# Mutating an antibody Fv against KhpA

The target is the RNA-binding protein KhpA from unclassified Armatimonadota.

Target sequence: MSLNPLVETLFRLAAQDEDAVSVSDKNDRGTMVYTVNVAPGDVGRVIGKDGRVVQCIRNVVSAVGAKGGSRTVVKVAARD

Starting Fv, numbered sequentially along each chain: VH: EVQLVESGAEVVKPGASVKMSCKASGYTFTNFTMHWIKQTPGQGLEWIGAIDPKNGDTSYTQKFKVKATLTSDKSSSTAYMQLSSLTSEDSAVYFCARDQFPGLGFPGYWGQGTSVTVSS VL: DIVMTQSPASLTVSLGQRATISCRASKSVLVNGTNWLHWYQQRPGQPPKLLIYLGDSLNSGVPARFNGSGSGTDFTLNIHPVEEEDAATYYCQHSREKPYTFGSGTKLEIK

In silico complex, binder last:
């Protein structure tokens, strides 16, 4: 089960350039891997000091994923 | 494109001071921390410290707190490092380097290096 | 200060094979689920070039044959397949807390 809409919403809320946010996913041996592209200027914003922002997002996504019986991984990348 | 151009090589005597520059272009200078890194020939890399050009805040590795002084000039988009009381142990290549991403605190764009040679 | 220990100090790898470089931190660099560990390549006469940041994120423009892995205190940079232009010295660096520190470097030669 893909949580793309949830992941996209959370990163759009954290990013300044919402329209540059895109999410792709894949199933890697039962783990759902979400790769989130953001504007280069937003990478620091969505990660946050000491990784605090991205960890909060990962915690929410993980809780929802666990409810649905899947492990989740969220990766952040800079849109080229 | 992001570019960092450092000042030229220096040959100086023990006890002197040297001030080197790092001219930045291709981005908004005040949005990114500037780091300074020392490289000794054949050796590893040492983080000297960093300056936030927006407000002038600095941080230093302890061994460099007396040795190095970091400043910047917003109007010329230039960062500076002054080294004082030079000894032969200060002979090295010195890099300026900008944060890869705003606010994350690790360098991703580097100048070409300024060679400093301290000789008697 | 966090000490970054790299091994080996040098290695020679045949063209097309795998190079494996290790980095160990004296204190965990994992904070809030993020590893504050980065890898640099430095060719002779050039400044360092950022290859991988935050443990396993490939920097823009870096070929996919570079791969970072590990967590906490133990990290690995893999290069496969090794190409001629990969002859360089590789450094790990942490930004977990100030002062930031670098490993002593690993020189890679291609035969």

All structures and binding outcomes here are predicted; none has been measured.

## Light Asn32 to Gln, Gly33 to Asn and Trp36 to His

Light Asn32 hydrogen-bonds to the backbone of target Asp50, the light Gly33 backbone bonds to target Gln55, and light Trp36 rests on target Ile47 and Asp50. The variant comes out far behind the starting parent in the prediction. It has no reliable pose, and no single mutation can be blamed.

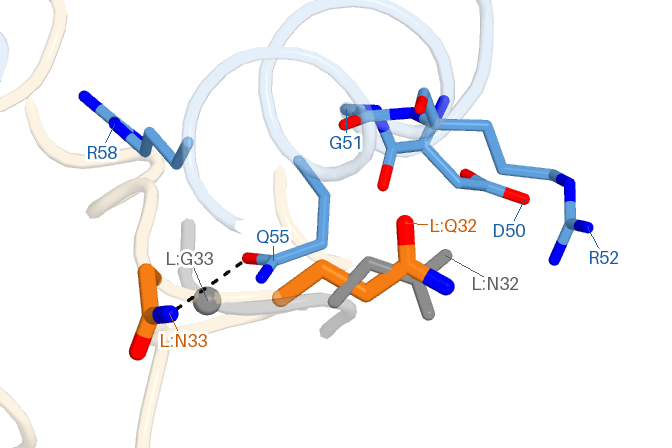
Light Asn32 to Gln and Gly33 to Asn near target Asp50 and Gln55, with old side chains gray, new ones orange and target residues blue. These views use one predicted model apiece and draw its polar contacts as dashes; a bond that most other predictions lack is treated as absent in the text.

## Heavy Phe101 to Tyr, light Asn32 to Phe and Thr34 to Ile

Heavy Phe101, in CDR-H3, lies against target Val43 and Ala78. In CDR-L1, light Asn32 and Thr34 bond to target Asp50 and Arg58 respectively. The modelled interface deteriorates sharply, leaving no dependable contacts to interpret.

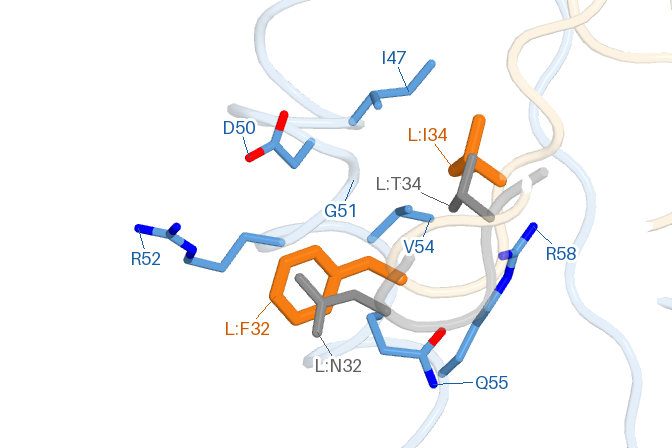
Light Asn32 to Phe and Thr34 to Ile near target Asp50, Gln55 and Arg58.

## Light Asn32 to Gly

Besides making its hydrogen bond, light Asn32 fits against target Gly51 and Gln55. Removing this side chain alone is predicted to be strongly deleterious. The Fv finds no settled position, suggesting that the amide anchors CDR-L1 to the target loop.

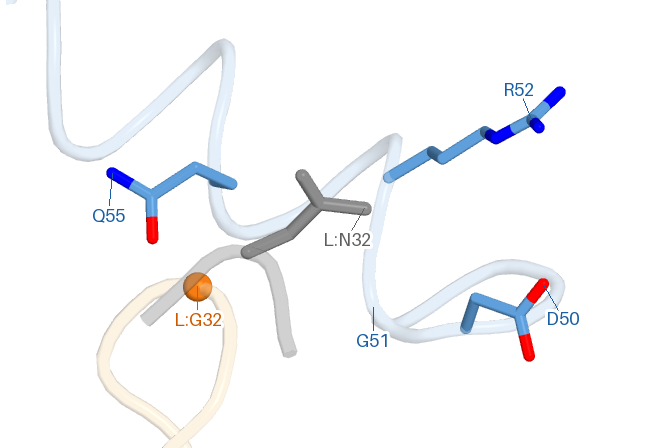
Light Asn32 to Gly beside target Asp50, Gly51 and Gln55.

## Heavy Pro102 to Tyr, light Gly33 to Thr and Tyr53 to Met

Heavy Pro102 grazes target Pro40 and Gly44, light Gly33 bonds to target Gln55, and light Tyr53 brushes target Ala78. Together the mutations are expected to reduce affinity greatly. The pose is uncertain, though replacing proline and glycine could alter loop shape.

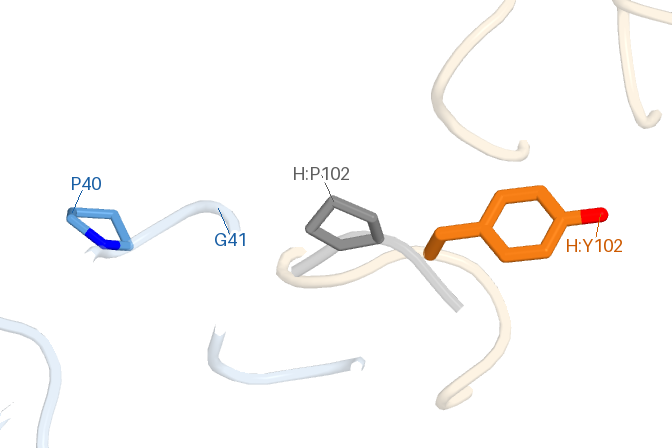
Heavy Pro102 to Tyr, overlaid on the parent's pose, near target Pro40 and Gly41.

## Light Val31 to Leu

Light Val31, in CDR-L1, leans on target Asp50. Leucine comes out far ahead in the prediction, and this variant becomes the parent. The contact persists, while light Trp36 gains one with target Gly51. The longer side chain may seat the neighboring residues better around the target loop.

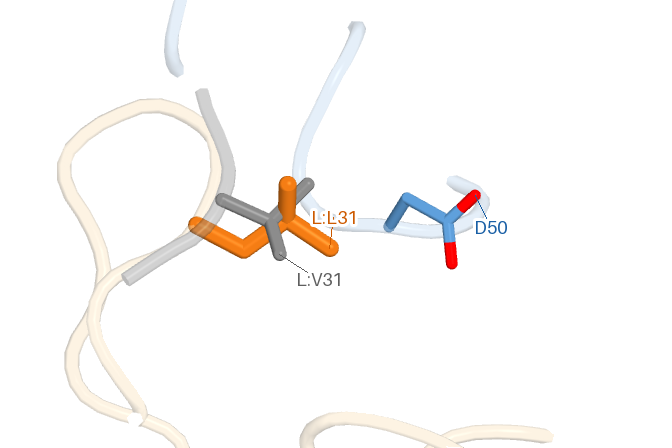
Light Val31 to Leu beside target Asp50.

## Heavy Pro102 to Ile, light Asn32 to Asp and Gly33 to Glu

Heavy Pro102 skims target Gly44, light Asn32 holds target Asp50, and the light Gly33 backbone now bonds to target Gln55 and Arg58. The combination is predicted to be highly deleterious. No clear pose emerges; added negative charge near target Asp50 is one possible cause.

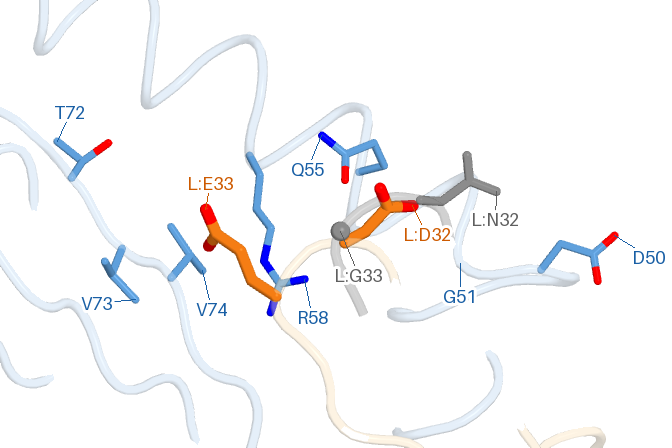
Light Asn32 to Asp and Gly33 to Glu near target Asp50, Gln55 and Arg58.

## Heavy Phe101 to Leu

The ring of heavy Phe101 spans target Pro40, Val43 and Ala78. With leucine, the modelled interface deteriorates severely and the Fv cannot be placed reliably. Hydrophobicity alone seems insufficient here, and the patch probably needs the ring's reach and flat face.

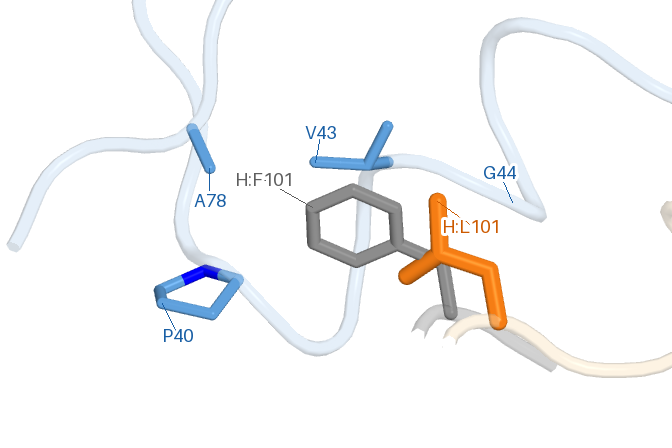
Heavy Phe101 to Leu among target Pro40, Val43 and Ala78.

## Heavy Leu104 to Glu, light Gly33 to Ser and Tyr53 to Lys

Heavy Leu104 covers target Gly44 and Ile47, light Gly33 bonds to target Gln55 and Arg58, and light Tyr53 just reaches target Ala77 and Ala78. The prediction puts this variant far behind, without a trustworthy pose. Burying glutamate against a nonpolar helix surface may contribute.

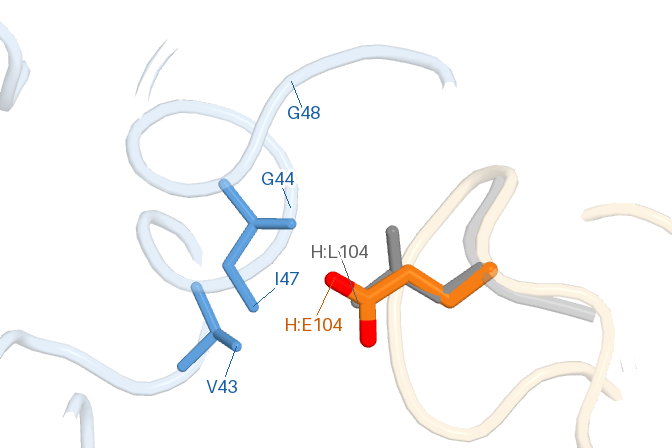
Heavy Leu104 to Glu, overlaid on the parent's pose, near target Gly44 and Ile47.

## Light Asp56 to Phe

Light Asp56, in CDR-L2, forms a salt bridge with Lys75 on a target strand. Phenylalanine is expected to reduce affinity substantially. Placement becomes uncertain, plausibly because the charge pair helps orient the Fv and a ring cannot replace it.

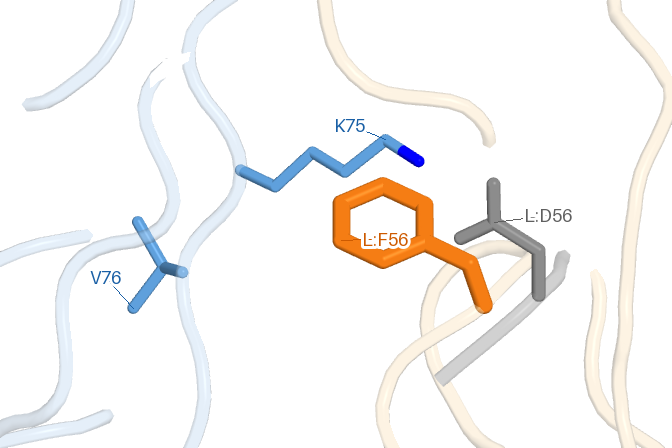
Light Asp56 to Phe beside target Lys75 and Val76.

## Light Ser60 to Trp

Light Ser60, a framework residue, hydrogen-bonds to target Asp80. The variant comes out behind in the prediction, though less drastically than the earlier losses. Tryptophan lies against target Asp80, but that packing apparently does not repay the lost bond.

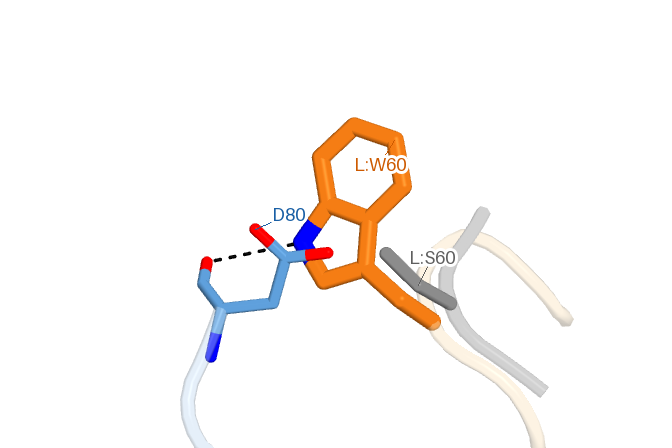
Light Ser60 to Trp beside target Asp80.

## Heavy Asp99 to Ala

Heavy Asp99, in CDR-H3, has no persistent contact with the target. Alanine is predicted to be beneficial and joins the parent. It makes no lasting contact either, but heavy Pro102 now meets target Gly41, and light Asn32 adds packing against target Asp50. The effect looks indirect, perhaps through the conformation of CDR-H3.

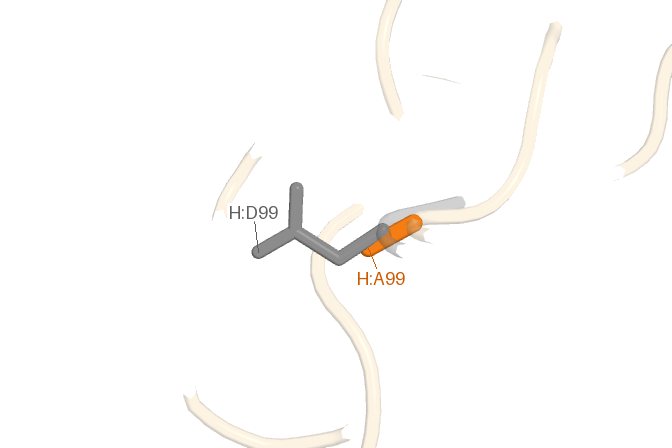
Heavy Asp99 to Ala, with no target residue near enough to show.

## Light Gly33 to Ile

Light Gly33 bonds through its backbone to target Gln55 and Arg58. The modelled interface deteriorates markedly with isoleucine. The new residue packs against both partners but bonds only to target Arg58, and heavy Pro102 loses target Gly41. With the parent's surrounding residues, the extra bulk may shift how the Fv sits.

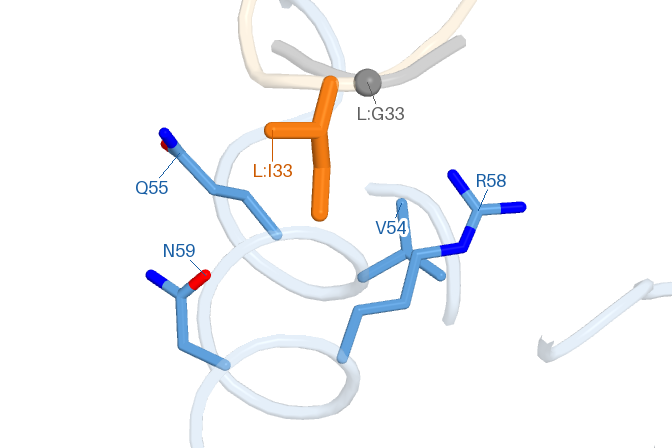
Light Gly33 to Ile near target Val54, Gln55 and Arg58.

## Heavy Gly105 to Asp, light Gly33 to Ile and Thr34 to Ile

Heavy Gly105 makes no consistent target contact, light Gly33 bonds to target Gln55 and Arg58, and light Thr34 bonds to that same arginine. This set is expected to enhance affinity and is carried forward.

Packing replaces those bonds: light Ile33 meets target Val54, Gln55 and Arg58, and light Ile34 meets target Ile47 and Val54. Heavy Asp105 has no regular target partner. Since light Ile33 alone fares badly, one or both companions evidently change the balance. The isoleucines may form a joint hydrophobic surface, but an indirect contribution from heavy Asp105 cannot be excluded.

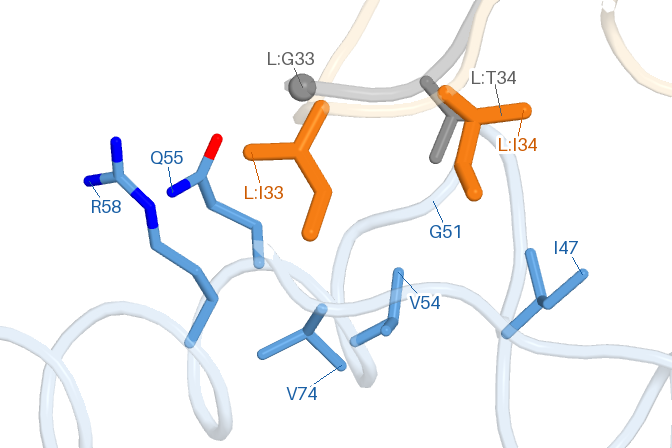
Light Gly33 to Ile and Thr34 to Ile near target Ile47, Val54, Gln55 and Arg58.

## Heavy Pro102 to Tyr, light Asn32 to Thr and Ser57 to Tyr

Heavy Pro102 touches target Gly41, light Asn32 engages target Asp50, Gly51 and Gln55, and light Ser57 grazes target Val76 and Ala77. In the prediction, the variant falls far behind its parent.

Heavy Tyr102 meets target Arg45, while light Tyr57 lies along target Val76 and Ala77 and bonds to the valine's backbone. However, light Thr32 retains only target Gln55, and both heavy Phe101 and light Tyr53 lose target Ala78. These losses probably outweigh the new contacts.

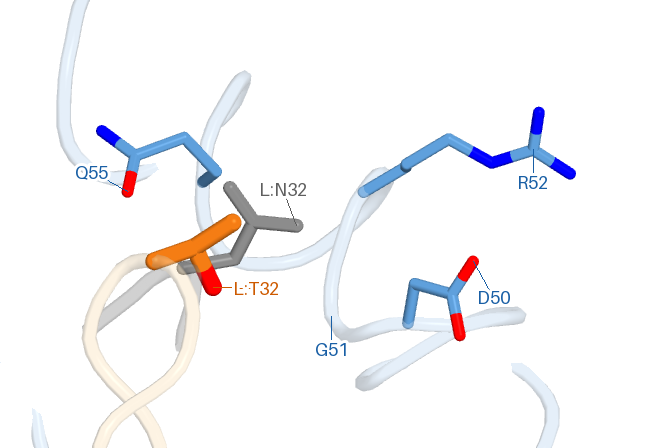
Light Asn32 to Thr beside target Asp50, Gly51 and Gln55.

## Light Leu31 to Gly, Tyr53 to Lys and Asp56 to Asn

Light Leu31 rests on target Asp50, light Tyr53 bonds to the backbone of target Ala78, and light Asp56 pairs with target Lys75. The mutations are predicted to be severely deleterious, and no convincing pose results. Lost packing and a more positive CDR-L2 facing target Lys75 could both matter.

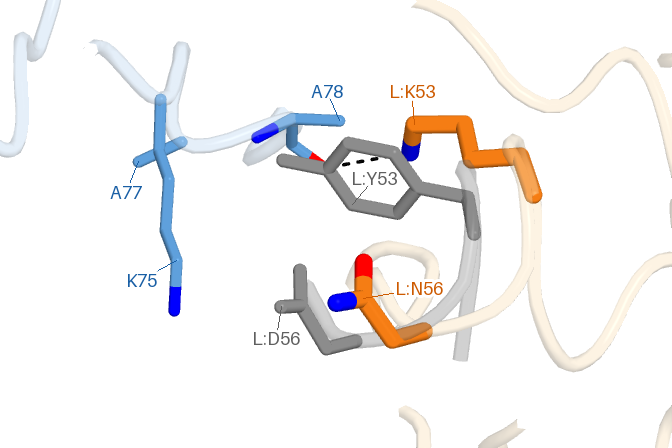
Light Tyr53 to Lys and Asp56 to Asn near target Lys75, Ala77 and Ala78.

## Heavy Leu104 to Asn, light Asn32 to His and Ile34 to Phe

Heavy Leu104 covers target Gly44 and Ile47, light Asn32 bonds to target Asp50, and light Ile34 contacts target Ile47 and Val54. The modelled interface deteriorates greatly. With the pose unresolved, the contacts cannot tell us which mutation is responsible.

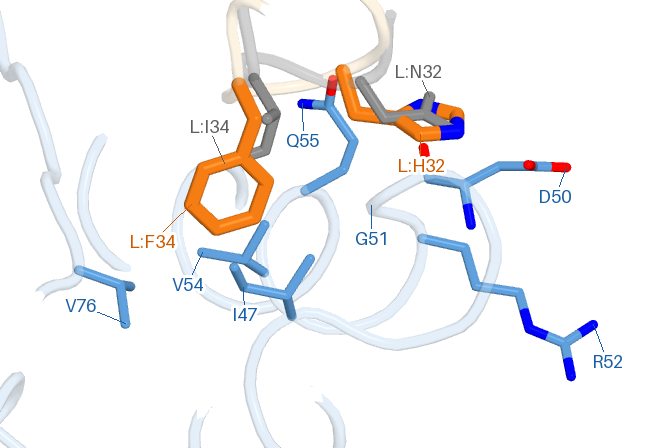
Light Asn32 to His and Ile34 to Phe, overlaid on the parent's pose, near target Ile47, Asp50 and Val54.

## The final design and what KhpA wants

The best design, far ahead of the start in the prediction, combines heavy Asp99 to Ala and Gly105 to Asp with light Val31 to Leu, Gly33 to Ile and Thr34 to Ile.

Final Fv: VH: EVQLVESGAEVVKPGASVKMSCKASGYTFTNFTMHWIKQTPGQGLEWIGAIDPKNGDTSYTQKFKVKATLTSDKSSSTAYMQLSSLTSEDSAVYFCARAQFPGLDFPGYWGQGTSVTVSS VL: DIVMTQSPASLTVSLGQRATISCRASKSVLLNIINWLHWYQQRPGQPPKLLIYLGDSLNSGVPARFNGSGSGTDFTLNIHPVEEEDAATYYCQHSREKPYTFGSGTKLEIK

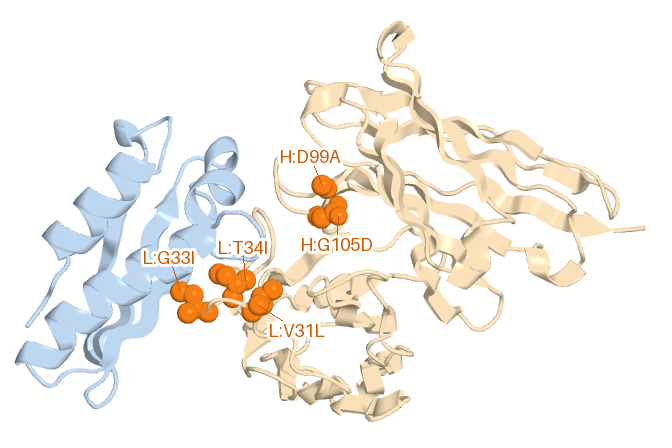
The final complex, with the target pale blue, the Fv pale orange and the mutated side chains as orange spheres.

The predictions favor nonpolar cover for the target helices: the heavy Phe101 ring on target Pro40 and Val43, heavy Pro102 on target Gly41, and heavy Leu104 on target Gly44 and Ile47. Light Ile33 and Ile34 extend this cover to target Val54, but are supported only as a set with heavy Asp105. Away from direct contact, alanine is preferred to aspartate at heavy 99.

Around target Asp50, the models favor light Leu31 and Trp36 for packing and the light Asn32 amide for its bond to the target backbone. Along the target strand, they retain acidic light Asp56 opposite target Lys75 and light Tyr53 bonded to target Ala78.

The predictions argue against replacing light Asn32, since every variant that does so falls far behind, although only glycine is tested alone. They also disfavor leucine at heavy 101, isoleucine by itself at light 33, and trading the polar contacts at light 56 or 60 for aromatic bulk.